# Side-chain swaps in a minibinder against Lipoprotein

Target, Lipoprotein: MKKVAILSALLALTGCAQIDNYNEVVKHPAPAELVGYWQSAGPQSKLVSPEAIASLVVTPAGDTLDCRQWQRVIALPGKLTLRGDDFYNVTQKVEVYSVERDGALLEYAGMMLKRVDRPTAECAEVLAKSPLPTPLP

Starting minibinder: NRIRIIRRIRRIVKRIIRRLKRIVQEAYNAYRRAGNNDDEKSSLFFDMMMILFFLDDQIDEFFDKLEAQQ

Modelled complex:
């Protein structure tokens, strides 16, 4: 095995963990099971307001919006990317979070989200002001 | 040189927050892979991630203002 092949393998292993430029992230089309509007559900604890909501929007083209609302709305556009057999959302702040279906729910960023028919009014306003490159059907 | 110090501190703080988010996410994934889905414990993971995300945003606002003053 030549030194070039060994070096290339090492770079591949480290390259995924060191995304420094959002524009270089390769956007991957979303499988149908990940597409949609996703929203936190279930009982909320007393540490965070009952009105606190975490949302993820995933388009077929792999454009995303991570939209959180509690004291205010924090919305981060992103790209769905595929690494090996696993999908991830990479936000414009270059933060990487796994995305995975678990039955009827979506596991995202340490949370379980349910599919919903439309975004919250607050997140919809963000989408209206800053549309994703590819809208949901 | 003050701007360089501020930016270095910012990088350290952001690295800490990123590590905390990763720790919480990994702990949740392990909790779920063990077959657990207790609503109260799941709510605690949601709370922790929400708090960390809002803290992270507030930290960015703080450093954005501080760097703009230089």
């Amino acid at each position: 095995m030549k030194k070039v092949a060994i070096l290339s393998a090492l770079l591949a292993l480290t390259g995924c963990a060191q995304i420094d430029n959002y524009n270089e992230v390769v956007k991957h089309p979303a499988p149908a099971e990940l597409v949609g509007y996703w929203q936190s559900a279930g009982p909320q604890s007393k540490l965070v307001s009952p009105e606190a909501i975490a949302s993820l929007v995933v388009t077929p083209a792999g454009d995303t919006l991570d939209c959180r609302q509690w004291q205010r709305v924090i919305a981060l556009p992103g790209k769905l990317t595929l690494r090996g057999d696993d999908f991830y959302n990479v936000t414009q702040k270059v933060e990487v979070y796994s995305v995975e279906r678990d039955g009827a729910l979506l596991e995202y960023a340490g949370m379980m989200l349910k599919r919903v028919d439309r975004p919250t009014a607050e997140c919809a306003e963000v989408l209206a002001k800053s549309p994703l490159p590819t809208p949901l059907p | 040189n003050r701007i360089r110090i501020i930016r270095r501190i910012r990088r350290i703080v952001k690295r800490i927050i990123r590590r905390l988010k990763r720790i919480v996410q990994e702990a949740y994934n392990a909790y779920r892979r063990a077959g657990n889905n207790d609503d109260e414990k799941s709510s605690l993971f949601f709370d922790m991630m929400m708090i960390l995300f809002f803290l992270d945003d507030q930290i960015d606002e703080f450093f954005d203002k501080l760097e703009a003053q230089q």

All structures and binding changes described here were predicted by computation, and none was measured.

## R32H and M50H

When R32H and M50H were introduced into the starting design, the initial baseline, predicted binding declined. Binder R32 had formed salt bridges with target D102 and E107, while binder M50 had rested against target R68. Histidine is shorter than arginine and mostly neutral, and it lacks methionine's flexibility, so either swap could have been responsible. The mutant could not be placed reliably on the target and was dropped.

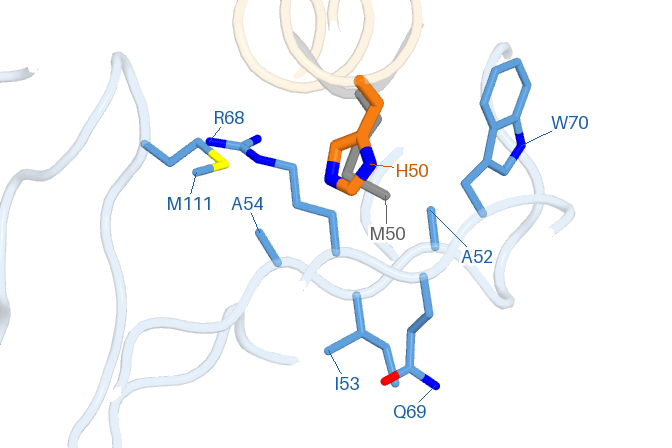
M50H is shown with the old side chain in gray, the new one in orange and target residues, including A52, R68 and M111, in blue. The close-ups each come from a single predicted structure, whose polar contacts are dashed; the description keeps to bonds found in a majority of the models.

## K21N, M50V and D60K

K21N, M50V and D60K were predicted to render the binder far less potent at binding than the baseline. Binder K21 had paired with target E95 and hydrogen-bonded to target Y97, and binder D60 had paired with target K93. The swaps removed one charge, reversed the other and shortened the side chain facing target R68. With no dependable bound arrangement for the mutant, their separate effects remained unclear, and none was kept.

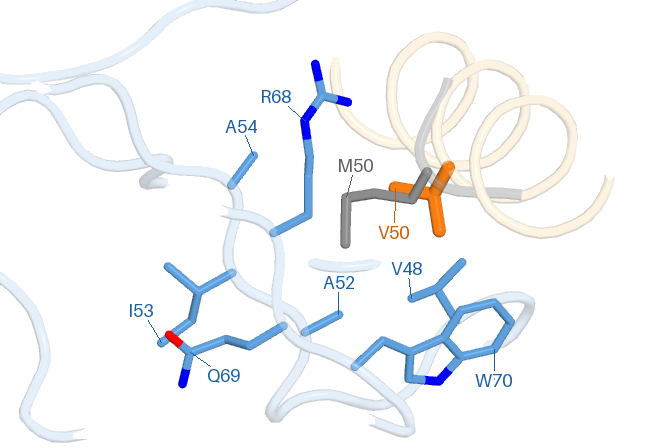
M50V is overlaid on the earlier design's pose, near target V48, A52, R68 and W70.

## R32V and D47W

After R32V and D47W, the binder was predicted to hold the target much more loosely than the baseline did. Valine could not reproduce the salt bridges from binder R32 to target D102 and E107. Tryptophan may have been too bulky where binder D47 had hydrogen-bonded to target S45, beside L47 and V48 of the same loop. These remained inferences, since the mutant's placement was uncertain, and the baseline stood.

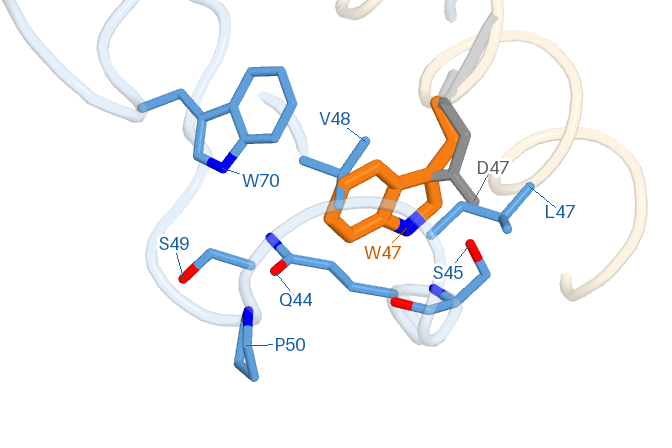
D47W is superimposed on the earlier design's pose, beside target S45, L47 and V48.

## Y28F

When Y28F was introduced, predicted binding improved greatly, and the mutant became the baseline. Y28, in the binder's first helix, had lain against target G110, M111 and M112. Phenylalanine kept those contacts and added one with target E107. Because the swap removed only a hydroxyl group, the result suggested that this methionine-rich patch suited a nonpolar ring, perhaps because a hydroxyl is costly to bury without a partner.

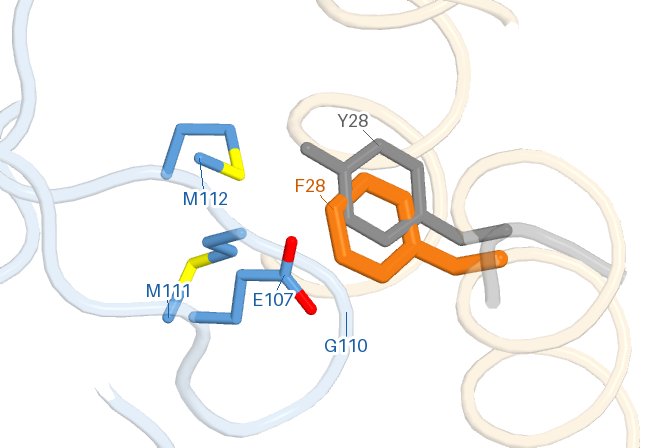
Y28F is shown with target E107, G110, M111 and M112.

## K21M, F28T and F53L

K21M, F28T and F53L lowered the binder's computed binding potency relative to the baseline and were discarded. Binder M21 still touched target E95, but without the lysine's salt bridge or its hydrogen bond to target Y97. Binder T28 retained only target G110. Binder F53 had spanned target D66, R68, I74 and L76, whereas leucine reached only R68. The salt bridge from binder R32 to target D102 also disappeared. Lost charge pairing and smaller side chains may both have contributed.

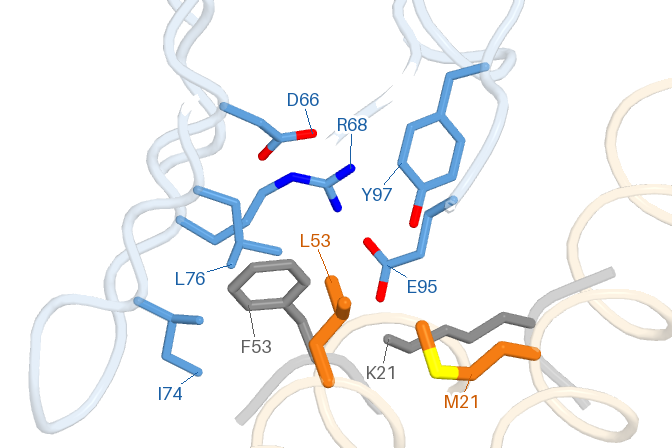
F53L and K21M are shown with target D66, R68, I74, L76, E95 and Y97.

## E61D

After E61D, the modelled binder held the target about as tightly as the baseline, which was retained. E61, in the binder's second helix, had only grazed target R72 in that baseline. The shorter aspartate formed a salt bridge with it, while binder F46 lost contact with target Q44. The added ion pair brought no evident net gain.

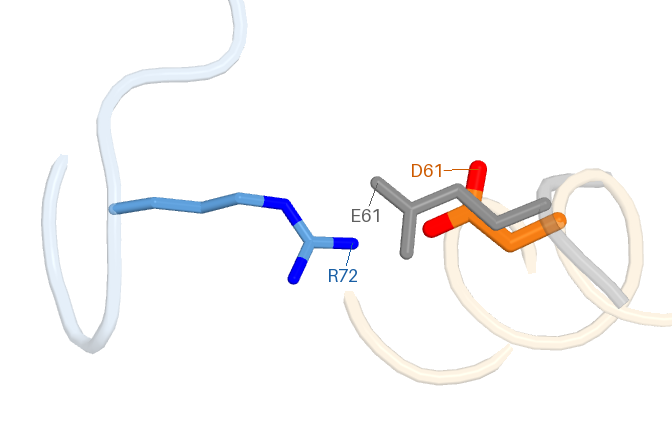
E61D is shown beside target R72.

## M49R and D56S

With M49R and D56S introduced, predicted binding declined sharply, and the pair was rejected. Binder M49 had leaned on target Y97 and A109. Arginine hydrogen-bonded to the A109 backbone but left Y97, and binder K21 and Q25 lost hydrogen bonds to target Y97 and the S98 backbone, respectively. D56S removed a negative charge near target E95. A long charged side chain at binder position 49 may have unsettled the first helix's contacts, although the swaps were not separated.

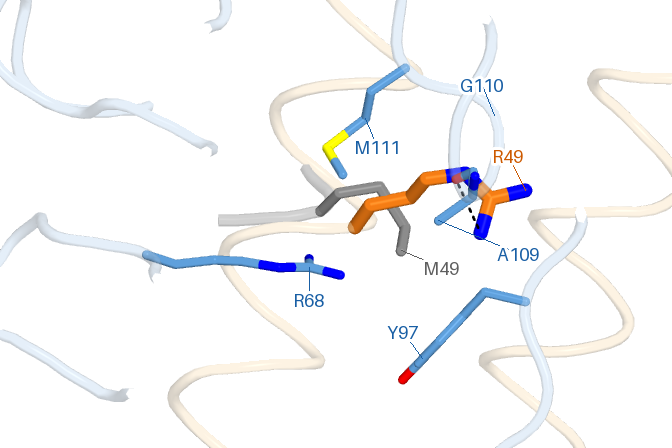
M49R is shown among target R68, Y97, A109, G110 and M111.

## F46T and Q58W

F46T and Q58W left the binder less potent at binding in the prediction, so the baseline was kept. The ring of binder F46 had covered target S40, Q44, V48, A52, A54 and M111, of which threonine reached only M111. Binder W58, like the glutamine before it, merely brushed target R72. Neighbouring contacts shifted both ways, but the missing ring seemed the likelier cause.

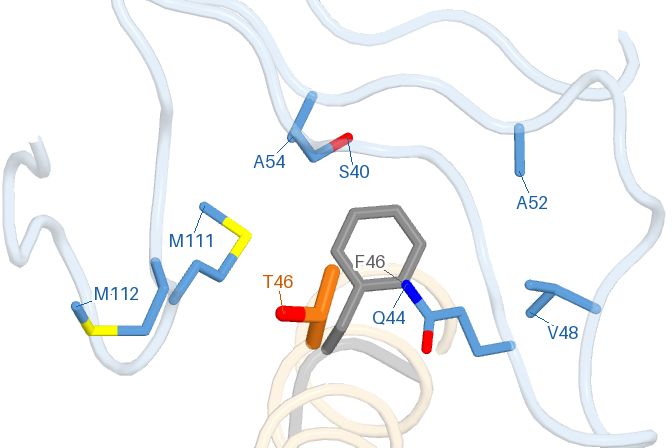
F46T is shown with target S40, Q44, V48, A52 and M111.

## D47K, D60W and E61W

After D47K, D60W and E61W, the binder's predicted hold was far looser than the baseline's, and the mutant was set aside. Binder D47 had hydrogen-bonded to the side chain and backbone of target S45, and binder D60 had paired with target K93. Stripping acids from the second helix plausibly spoiled its match to this loop and to target R72 and K93, but no trustworthy complex emerged to confirm this.

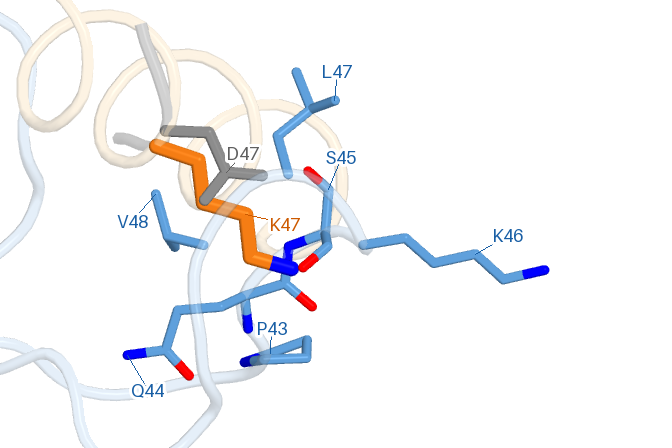
D47K is laid onto the earlier design's pose, next to target S45, K46, L47 and V48.

## R32Y and F53W

When R32Y and F53W were introduced, computed binding fell steeply, and neither was carried forward. Binder Y32 offered a hydrogen bond to target D102 in place of the salt bridges to D102 and E107. Binder W53, although larger than phenylalanine, lost target D66 and L76, and the adjacent binder F54 lost target R68 and R72. The first site probably needed a positive charge, and the second may have fitted the wider ring poorly.

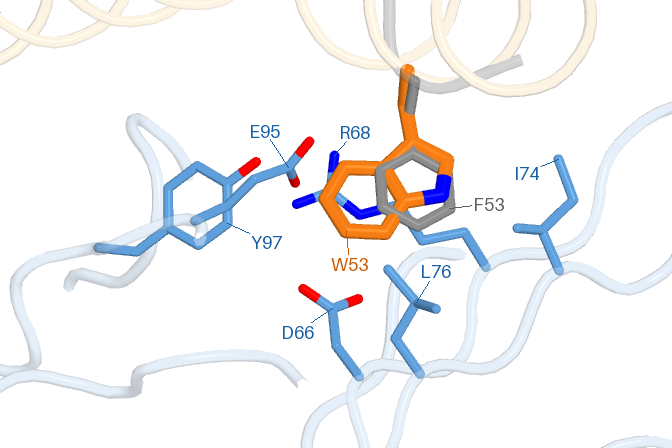
F53W is shown with target D66, R68, I74 and L76.

## S43A and D56S

S43A and D56S were predicted to make the binder more potent at binding, and both entered the baseline. Binder A43 kept the contact with target Q44 and added target P43, a reasonable neighbour for a methyl group. D56S presumably relieved repulsion from target E95, and binder Q25 gained a hydrogen bond to the target V96 backbone. Neither swap could be credited alone, and any benefit of D56S had not been enough when it accompanied M49R.

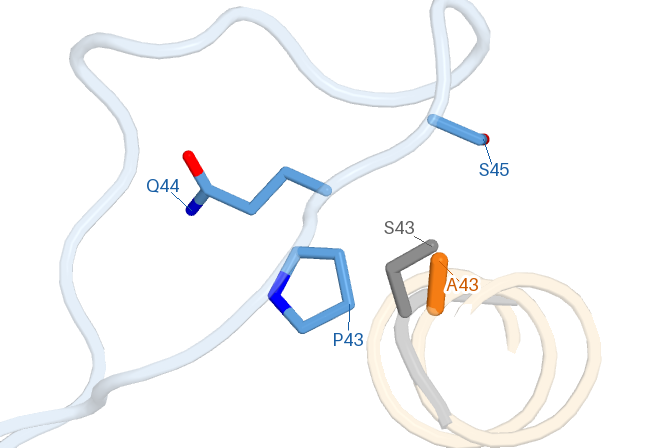
S43A is shown beside target P43, Q44 and S45.

## F53A and D60A

After F53A and D60A, the binder was expected to grip the target far more loosely than the baseline, which stayed in place. The alanines removed the ring that had covered target D66, R68, I74 and L76, along with the charge that had paired with target K93. The prediction settled on no reliable complex. A gap at binder position 53 was a plausible cause, though the lost charge could also have mattered.

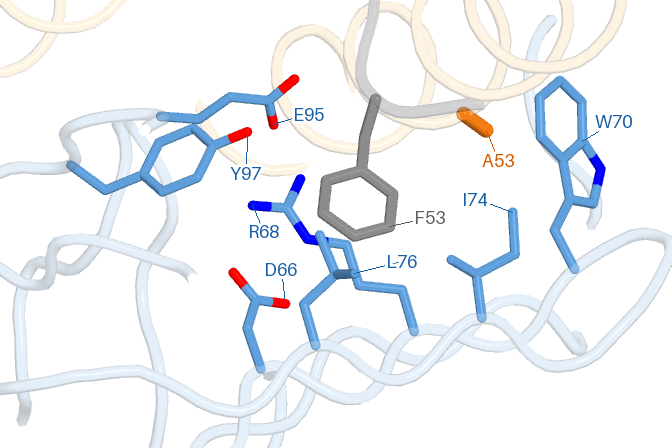
F53A is overlaid on the earlier design's pose, near target D66, R68, I74 and L76.

## I23L, N29K and S42L

When I23L, N29K and S42L were introduced, predicted binding improved, and this mutant became the baseline. Binder S42 had made no lasting contact, whereas leucine reached target P43 and M112. Binder K29 gave up the asparagine's hydrogen bond to target S98 and only skimmed target Y88 and S98. Binder position 23 stayed out of the interface. The added nonpolar contact at position 42 was the most visible explanation, but it was not tested alone.

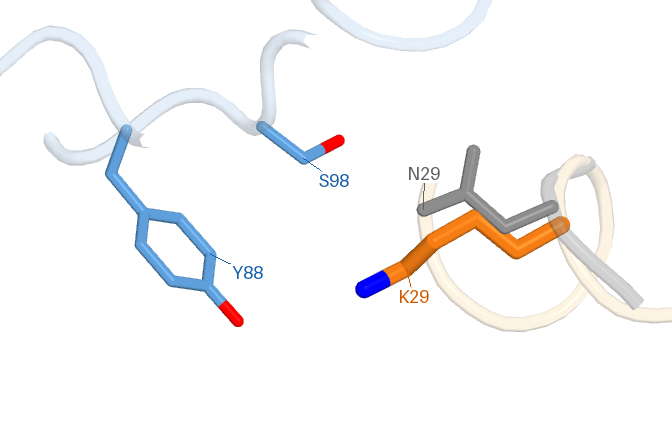
N29K is shown with target Y88 and S98.

## K29R and E61Y

K29R and E61Y left predicted binding potency about equal to the baseline's and were not adopted. Binder R29 formed salt bridges with target D86 and E100. Binder E61 had paired with target R72 in this baseline, and tyrosine lost that interaction, although binder Q58 gained a hydrogen bond to R72. The gains and losses may have cancelled, or each may have been small.

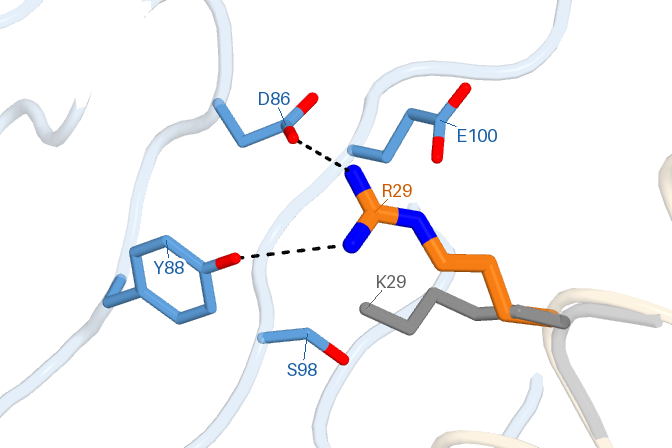
K29R is shown with target D86, Y88, S98 and E100.

## Q25I and F53P

After Q25I and F53P, the modelled hold on the target was much looser than the baseline's, and the mutant was dropped. Binder I25 remained against target Y97 and A109 but could not make glutamine's hydrogen bonds to target V96 and S98. Binder P53 scarcely reached target R68 and I74, and proline also tends to distort a helix. Either swap could have accounted for the decline.

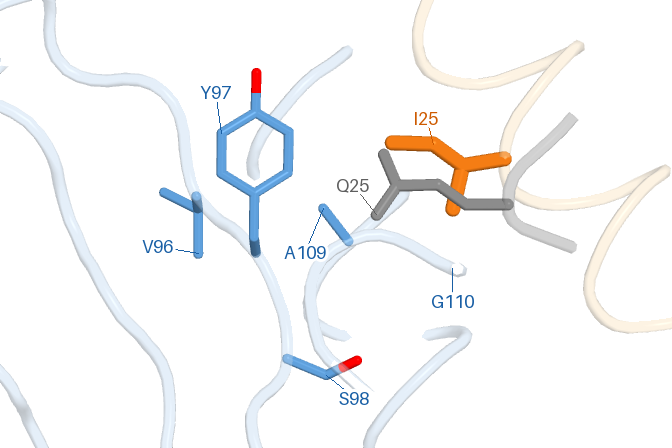
Q25I is shown with target V96, Y97, S98 and A109.

## R18V, F46L and E61Q

With R18V, F46L and E61Q introduced, computed binding declined, leaving the baseline unchanged. Binder V18 lost the arginine's hydrogen bond to the target K93 backbone, and binder Q61 lost the salt bridge to target R72. Binder L46 kept target S40 and M111 but not Q44, V48 or A52. As with threonine, the smaller side chain covered less of this patch, although the polar losses may have shared the cost.

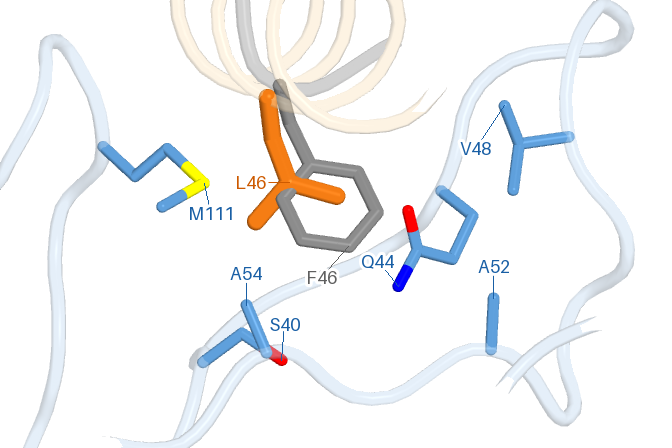
F46L is shown among target S40, Q44, V48, A52 and M111.

## D60E

D60E was predicted to leave the binder about as potent at binding as the baseline and was not kept. The longer glutamate lost the salt bridge to target K93, and binder L42 lost contact with target M112. The tolerance suggested that this ion pair was dispensable, at least while binder position 60 remained acidic.

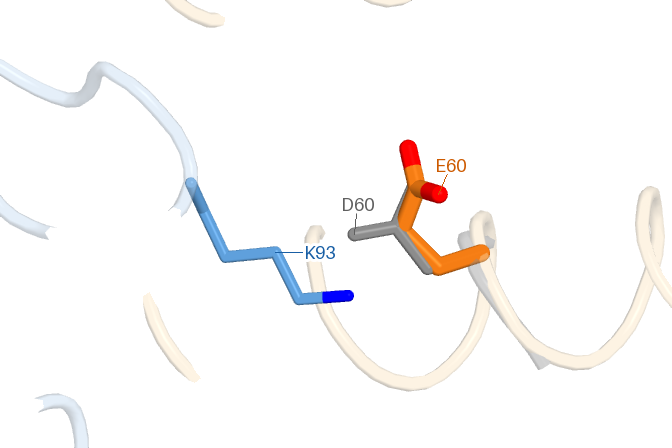
D60E is shown beside target K93.

## D47R and F54L

After D47R and F54L, the binder was predicted to hold the target more loosely than the baseline, and both were rejected. Binder R47 traded the hydrogen bond to target S45 for one to the target L47 backbone. Binder F54 had stretched across target R68, Q69, W70, R72 and I74, whereas leucine made only marginal contact with R72 and I74. New contacts from binder M50 to target A52 and W70 apparently did not compensate.

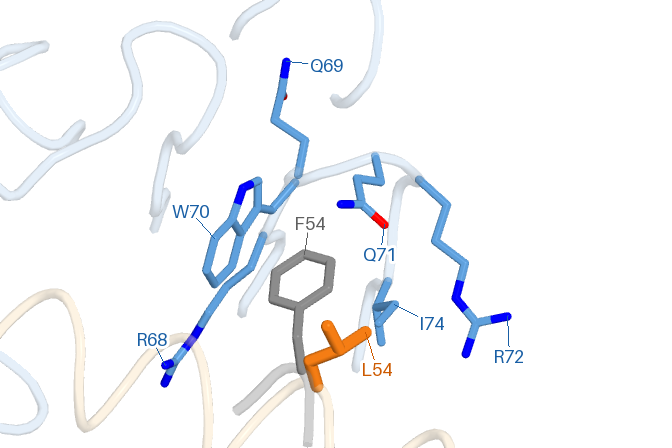
F54L is shown with target R68, Q69, W70, R72 and I74.

## The design with I23L, Y28F, N29K, S42L, S43A and D56S

The last baseline was the best design overall and was predicted to bind far better than the start, with a confidently modelled interface.

Final sequence: NRIRIIRRIRRIVKRIIRRLKRLVQEAFKAYRRAGNNDDEKLALFFDMMMILFFLSDQIDEFFDKLEAQQ

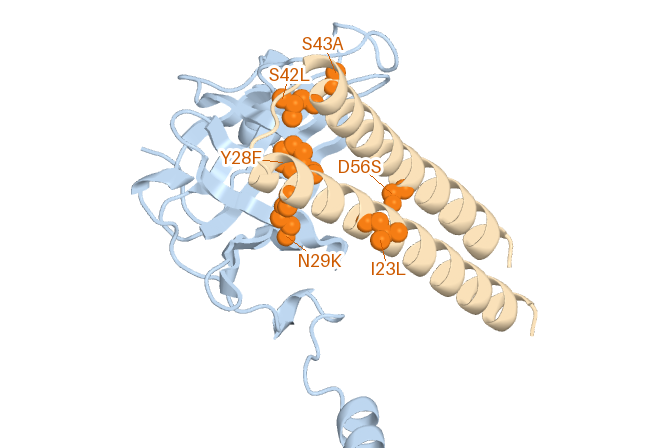
The whole final complex is shown with the target in pale blue, the binder in pale orange and the side chains that differ from the start as orange spheres.

The predictions favored phenylalanine at binder position 28, against target G110 and M112, where removing a hydroxyl gave the only gain traced to a single swap. On the evidence of combined swaps, they also favored keeping binder F46 over target S40, A52 and M111, and binder F53 and F54 around target R68 and I74, with methionines at binder positions 49 and 50.

Around this core, the predictions favored matched polar partners: binder K21 for target E95, binder Q25 for target V96 and S98, binder R32 for target D102 and E107, and binder D47 for target S45. Nonpolar side chains at binder positions 42 and 43 and a neutral one at 56 accompanied gains. Binder acids at 57, 60 and 61 faced target R72 and K93, although the pairings at 60 and 61 appeared less critical. The changes to avoid were shrinking or enlarging the core rings, removing the matched polar groups, placing a charge at binder position 49 and putting proline in the second helix.